Researcher: A phenylalanine sits just after a proline, in a loop at the site of interest on our target, the YqcC-like domain-containing protein from Shewanella.

The target sequence is MSLYTEKQLRLIEAELKRLQLWQDQPPSAEAMADPTPFACESMTFEQWLQFIFLPKMGEIIAVNGALPSQIALTPMAEHVWQGRAEMRVLITIINQLDEHLSGSN

The starting minibinder is MKKKKKKSNKEKIKKLKKAFMKSFDEALEVAKELAEEEGTEEAIELYEAFKIAGKLDHDRRFFYYSYIFKLIKKLLN

The two are predicted to dock like this:
């Protein structure tokens, strides 16, 4: 089905863990309900990836739903991790996912 | 309309970016003003994207916000 998408999601999780950014404690219920883009008033971009984005993508895949084609995570990743060379691999993984979902493949 | 100072336009786009990260309604109004004042295809496209996002349900809006941020970053260049 969408095997490449599933691979990239696992790579994002693995890279977050490698960078010691993967948390055991979820954000508060109030943070999870934050309506701002990327929940940016309430959590970091890496927390948003772990607790909102990855679970939502997993949910869509589990029900064989339509994956989003209007997605562009790379600009936010480059913005929030500007100047952090250790984030380069994660940014690359995210960019590969963006390109795949945007329909050139 | 098109003979505005680059400094003023950059300041409006930075204001738009800040509003987008804090308040959808404020950002929508700034995007409208930008589209009316600039009239460029890029500014109009951004305003249309905000209007679409306002009509989306919660699940689809999550992903569309990343696209809006991409458009904002293009205008800052």
């Amino acid at each position: 089905m969408s095997l490449y998408t599933e691979k990239q999601l696992r790579l994002i999780e693995a890279e977050l863990k490698r960078l010691q950014l993967w948390q055991d404690q979820p954000p508060s219920a109030e943070a999870m309900a934050d309506p701002t883009p990327f929940a940016c008033e309430s959590m970091t971009f890496e927390q948003w990836l772990q607790f909102i984005f990855l679970p939502k993508m997993g949910e869509i895949i589990a029900v064989n739903g339509a994956l989003p084609s209007q997605i562009a995570l790379t600009p936010m990743a480059e913005h929030v991790w500007q100047g952090r060379a250790e984030m380069r691999v994660l940014i690359t993984i995210i960019n590969q996912l963006d390109e795949h979902l945007s329909g050139s493949n | 309309m098109k003979k505005k100072k680059k400094k003023s336009n950059k300041e409006k786009i930075k204001k738009l970016k800040k509003a987008f990260m804090k308040s959808f309604d404020e950002a929508l109004e700034v995007a409208k003003e930008l589209a009316e004042e600039e009239g460029t295809e890029e500014a109009i496209e951004l305003y249309e994207a905000f209007k679409i996002a306002g009509k989306l349900d919660h699940d689809r809006r999550f992903f569309y916000y990343s696209y809006i941020f991409k458009l904002i970053k293009k205008l800052l260049n």

Modeller: That residue is target F38. All structures and binding effects here are computed estimates, untested by experiment. The starting binder has no reliable placement on the target.

Researcher: Could the binder mutations F20->W, K22->R and K70->R give it a tighter hold?

Modeller: No, the predicted hold is looser. Positions 20 and 22 lie in helix 1, and 70 in helix 4. Neither design docks convincingly, so contacts cannot explain the difference.

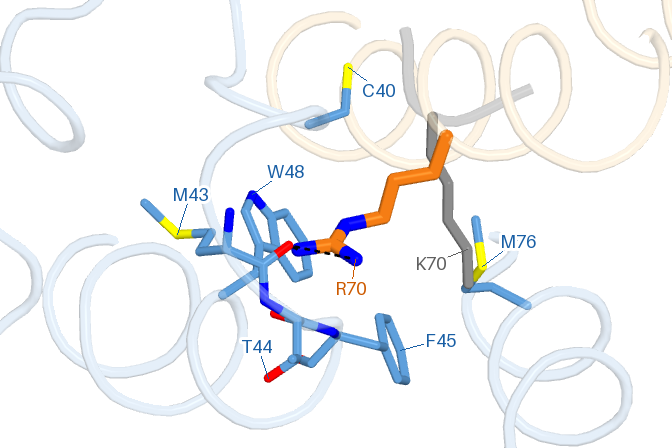
K70->R near target W48 and M76, with the old binder overlaid on the new pose; the old side chain is gray, the new orange and target residues blue. Each close-up shows one of several predicted models, with close polar atoms joined by dashes; a bond that most other predictions lack is treated as absent in the text.

Researcher: Describe the change in affinity from F20->M, F69->L and K70->R.

Modeller: Predicted affinity falls. The binder gives up two aromatic rings, but its placement stays too uncertain to say why it suffers.

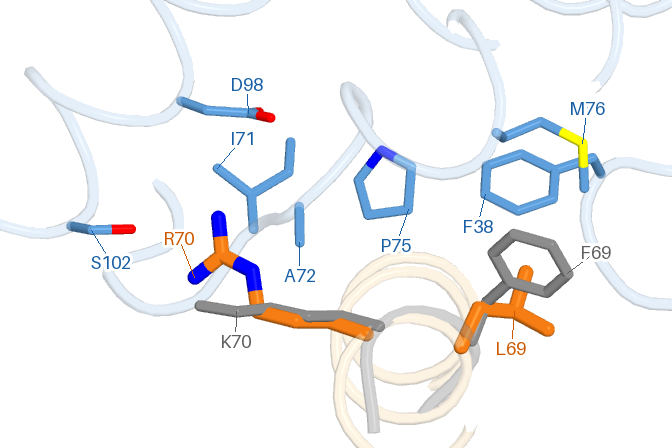
F69->L and K70->R near target F38, P75 and M76.

Researcher: What's the likely effect of M21->E and F69->S?

Modeller: Likely a loss in binding. Two hydrophobic side chains turn polar, perhaps leaving less to bury, though there is no trustworthy pose to check. The start remains the current lead.

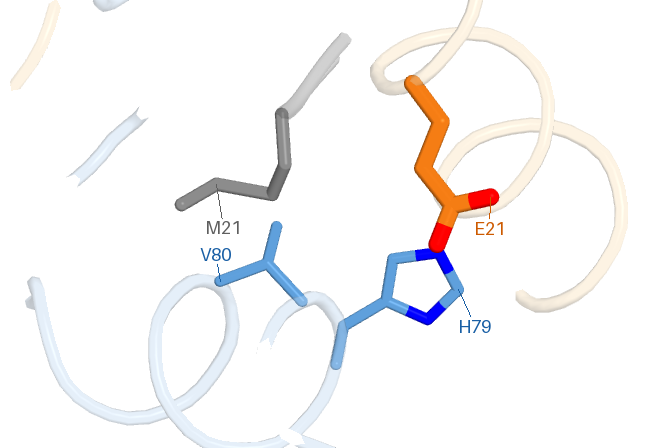
M21->E near target H79 and V80, with the old binder overlaid on the new pose.

Researcher: With S66->T and K73->M, is binding tightened or loosened?

Modeller: Tightened, the prediction says, and both helix 4 mutations carry forward. A defined pose emerges: T66 rests against target F38, A72 and L73 and hydrogen-bonds to the A72 backbone, while M73 grazes target H79. Threonine keeps serine's hydroxyl and adds a methyl, which may suit a hydrophobic patch with exposed backbone.

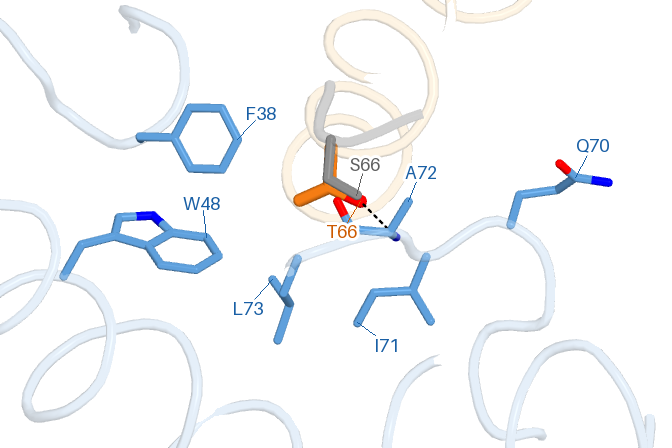
S66->T beside target F38, A72 and L73.

Researcher: Choose one label for K22->Y with T66->L: beneficial, detrimental or neutral.

Modeller: Detrimental, as modelled. The pose becomes uncertain again. K22 only skims target T36 and E41 in the current lead, so I suspect the leucine, which is bulkier than threonine and has no hydroxyl.

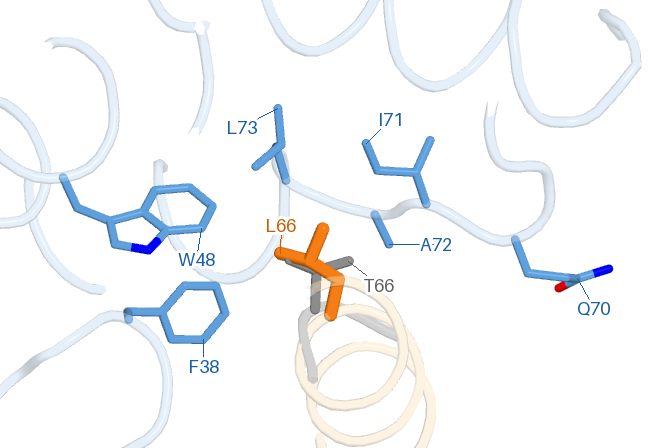
T66->L beside target F38, W48 and A72.

Researcher: How do M21->L, F24->A and Y64->Q look for binding?

Modeller: Promising: predicted binding improves, and all three are kept. L21 retains methionine's contact with target C40 but loses M76. Q64 only brushes target Q70, where tyrosine lies snugly, and position 24, in helix 2, has no lasting contact either way. These sparser contacts don't explain the gain.

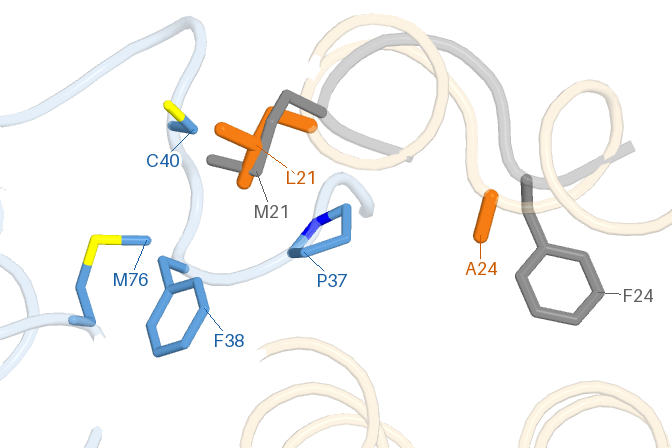
M21->L and F24->A near target P37, C40 and M76.

Researcher: Could K5->L and T66->S give a tighter hold?

Modeller: No, a looser one is predicted. Position 5, in a loop, engages nothing on the target before or after. S66 keeps target F38 and the hydrogen bond to A72 but loses L73, suggesting that threonine's methyl contributes.

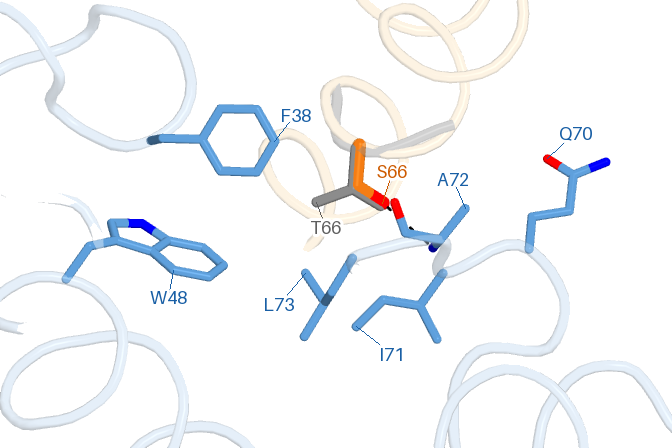
T66->S beside target F38, A72 and L73.

Researcher: Describe what F63->M and T66->M do to affinity.

Modeller: Predicted affinity falls. F63, in helix 4, nestles among target F53, K56, M57, I60, P68 and I71, whereas methionine keeps only P68. M66 adds target W48 and I71 but forfeits the hydrogen bond, and binder M73 picks up target P75. The new packing apparently cannot repay those losses.

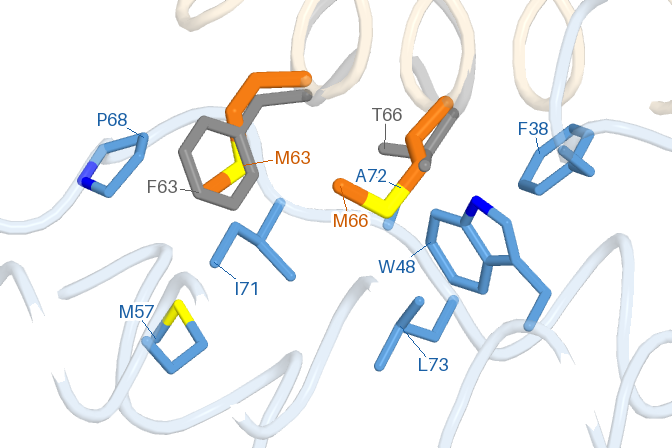
F63->M and T66->M among target W48, M57, P68 and I71.

Researcher: What's the likely effect of A27->G, V30->A and H58->R?

Modeller: Likely a gain in computed binding, making this the current lead. Positions 27 and 30 in helix 2 and 58 in helix 4 have no persistent target partners before or after, and binder T66 even slips off target L73. The contacts leave this gain unexplained.

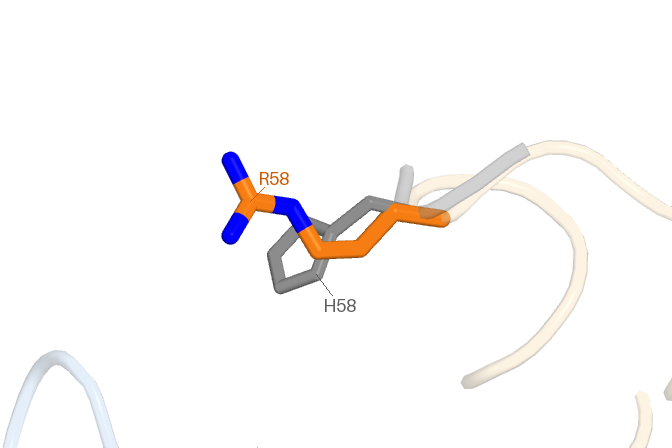
H58->R, with no target residue close enough to draw.

Researcher: With A24->L and F69->Y, is binding tightened or loosened?

Modeller: Greatly loosened, by the look of the prediction. F69 lies against target F38, P75, M76 and H79, and tyrosine loses H79. L24 also loses alanine's faint touch on target P37. The added hydroxyl may fit poorly in that largely nonpolar patch, or leucine may be too bulky; this round cannot separate them.

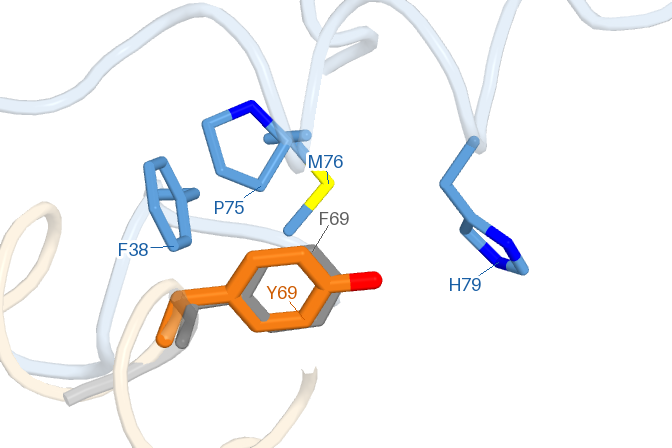
F69->Y among target F38, P75, M76 and H79.

Researcher: Are A24->F and Y65->Q together beneficial, detrimental or neutral?

Modeller: Detrimental, in the prediction. Like leucine, F24 loses the touch on target P37. Q65, in helix 4, still meets that proline, but aromatic rings often stack well on prolines, so glutamine may be a poorer partner. Binder T66 regains target L73 without rescuing the design.

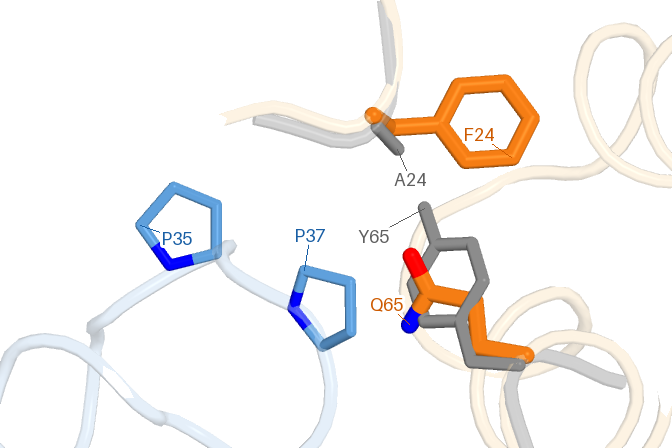
Y65->Q and A24->F near target P35 and P37.

Researcher: How do F20->M and Q64->H look for binding?

Modeller: Poor; modelled binding deteriorates. M20 keeps phenylalanine's contact with target P37, H64 loses the light contact with target Q70, and binder T66 again recovers target L73. Removing a ring beside the proline is a plausible cost here too.

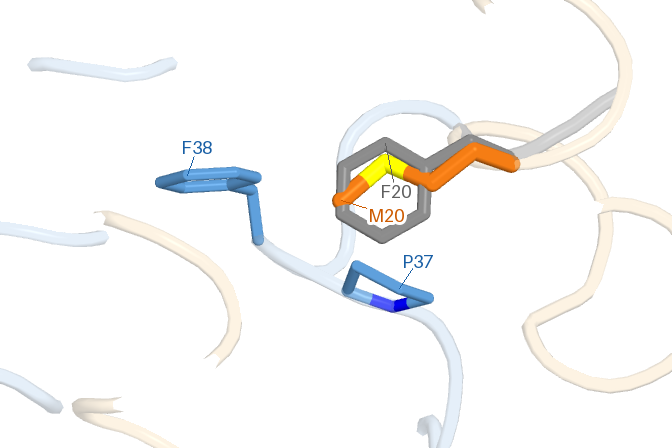
F20->M beside target P37 and F38.

Researcher: Could F62->L, F63->D and F69->L tighten the hold?

Modeller: No, the predicted hold is far looser, and no dependable pose survives. In the current lead, F62 covers target W48, I52, F53 and K56, while F63 and F69 fill their own patches. All three helix 4 rings go at once, and aspartate puts a charge into mostly hydrophobic surroundings, which is probably costly.

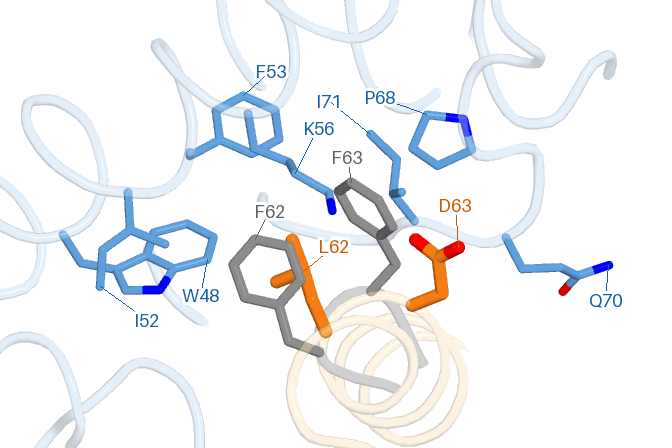
F63->D and F62->L near target W48, F53 and I71.

Researcher: Describe the change in affinity from E29->K and F62->L.

Modeller: Predicted affinity rises, and both mutations stay. Position 29, in helix 2, has no stable target contact either way. L62 keeps only target W48, while binder T66 regains target L73. That contact also returns in losing rounds, so the cause is unclear. Still, the ring at 62 seems dispensable, which points to 63 or 69 for the previous round's loss.

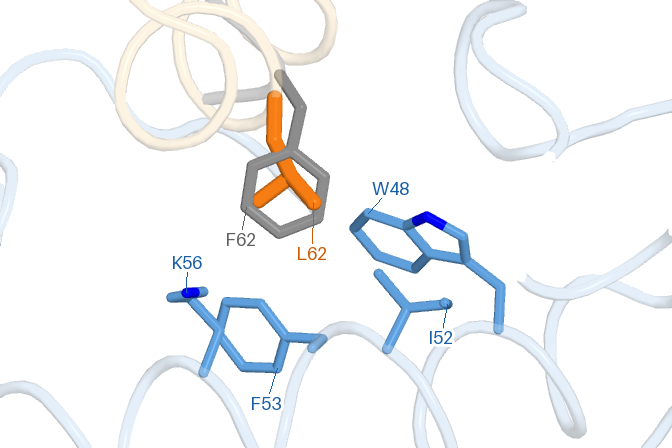
F62->L near target W48, I52, F53 and K56.

Researcher: What's the likely effect of F20->Y, L21->A and M73->L?

Modeller: A large loss in binding is expected. Y20 and L73 preserve the contacts with target P37 and P75, respectively. But L21 by now sits against target F38, C40 and M76, whereas alanine merely skims T36, C40 and E41. Binder A24 also loses its packing against target P37. Shrinking position 21 is the likeliest cause.

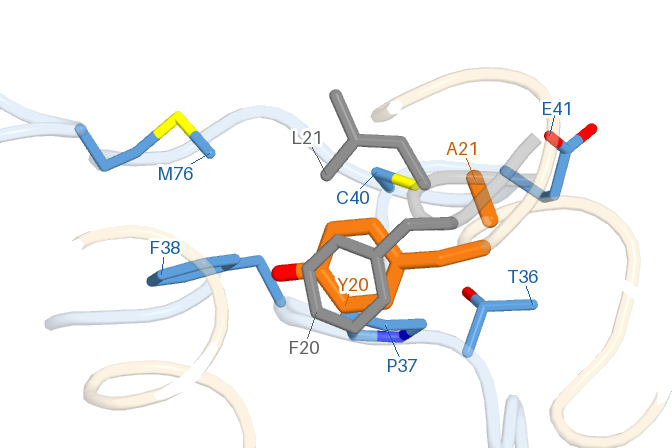
L21->A and F20->Y near target P37, F38, C40 and M76.

Researcher: With Y65->S and K70->Y, is binding tightened or loosened?

Modeller: Loosened, as modelled. Y70 meets target A72 and P75 just as lysine does. S65 trades tyrosine's packing on target P37 for glancing contacts with P37 and F38. Binder L21 and A24 also lose target F38 and P37, respectively, so Y65 may help seat that loop.

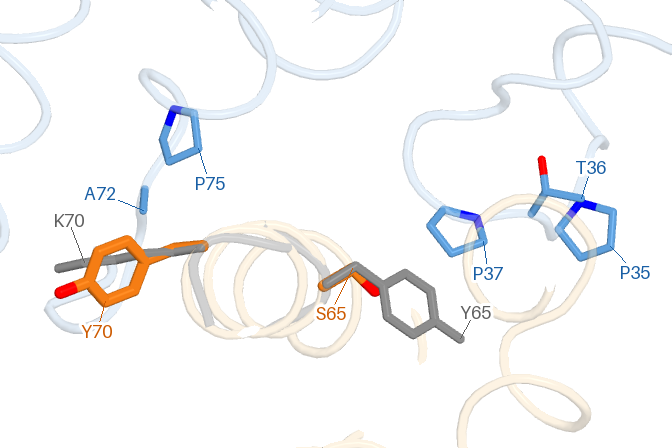
K70->Y and Y65->S near target P37, A72 and P75.

Researcher: Which design comes out best overall?

Modeller: The one from the E29->K and F62->L round, which also carries M21->L, F24->A, A27->G, V30->A, H58->R, Y64->Q, S66->T and K73->M. It is predicted to bind far better than the start, with a confidently modelled interface.

Its sequence is MKKKKKKSNKEKIKKLKKAFLKSADEGLKAAKELAEEEGTEEAIELYEAFKIAGKLDRDRRLFQYTYIFKLIMKLLN

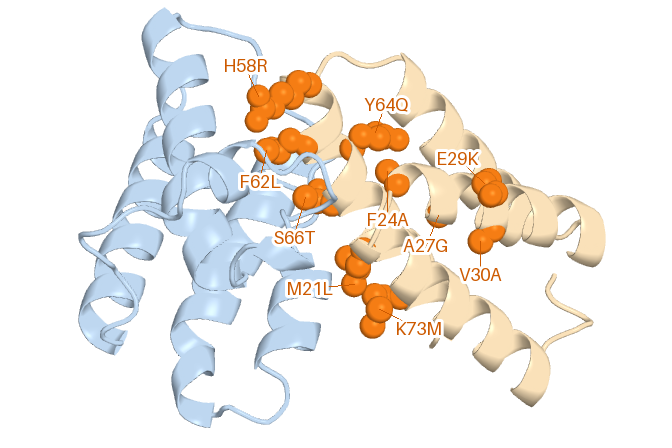
The final complex, with the target pale blue, the binder pale orange and side chains that differ from the start as orange spheres.

Researcher: So what does this target want from a binder?

Modeller: The predictions favor a largely hydrophobic face on helix 4. Binder F63 fills the patch around target F53, M57 and I71, and binder F69 spans target F38, P75, M76 and H79. Between them, threonine at 66 combines compact packing with a hydrogen bond to the target's A72 backbone. Leucine suffices at 62, against target W48. Around these, binder D59 forms a salt bridge with target K56, binder Y67 meets target Q70, and binder K70 and M73 meet target P75, though 59 and 67 are never varied.

Near the target's P37 and F38 loop, they favor phenylalanine at 20, tyrosine at 65, leucine at 21 and a small alanine at 24. They disfavor replacing the rings at 20, 63, 65 or 69, shrinking or charging 21, enlarging 24, and putting serine, leucine or methionine at 66. Since every round combines mutations, each of these preferences is an inference.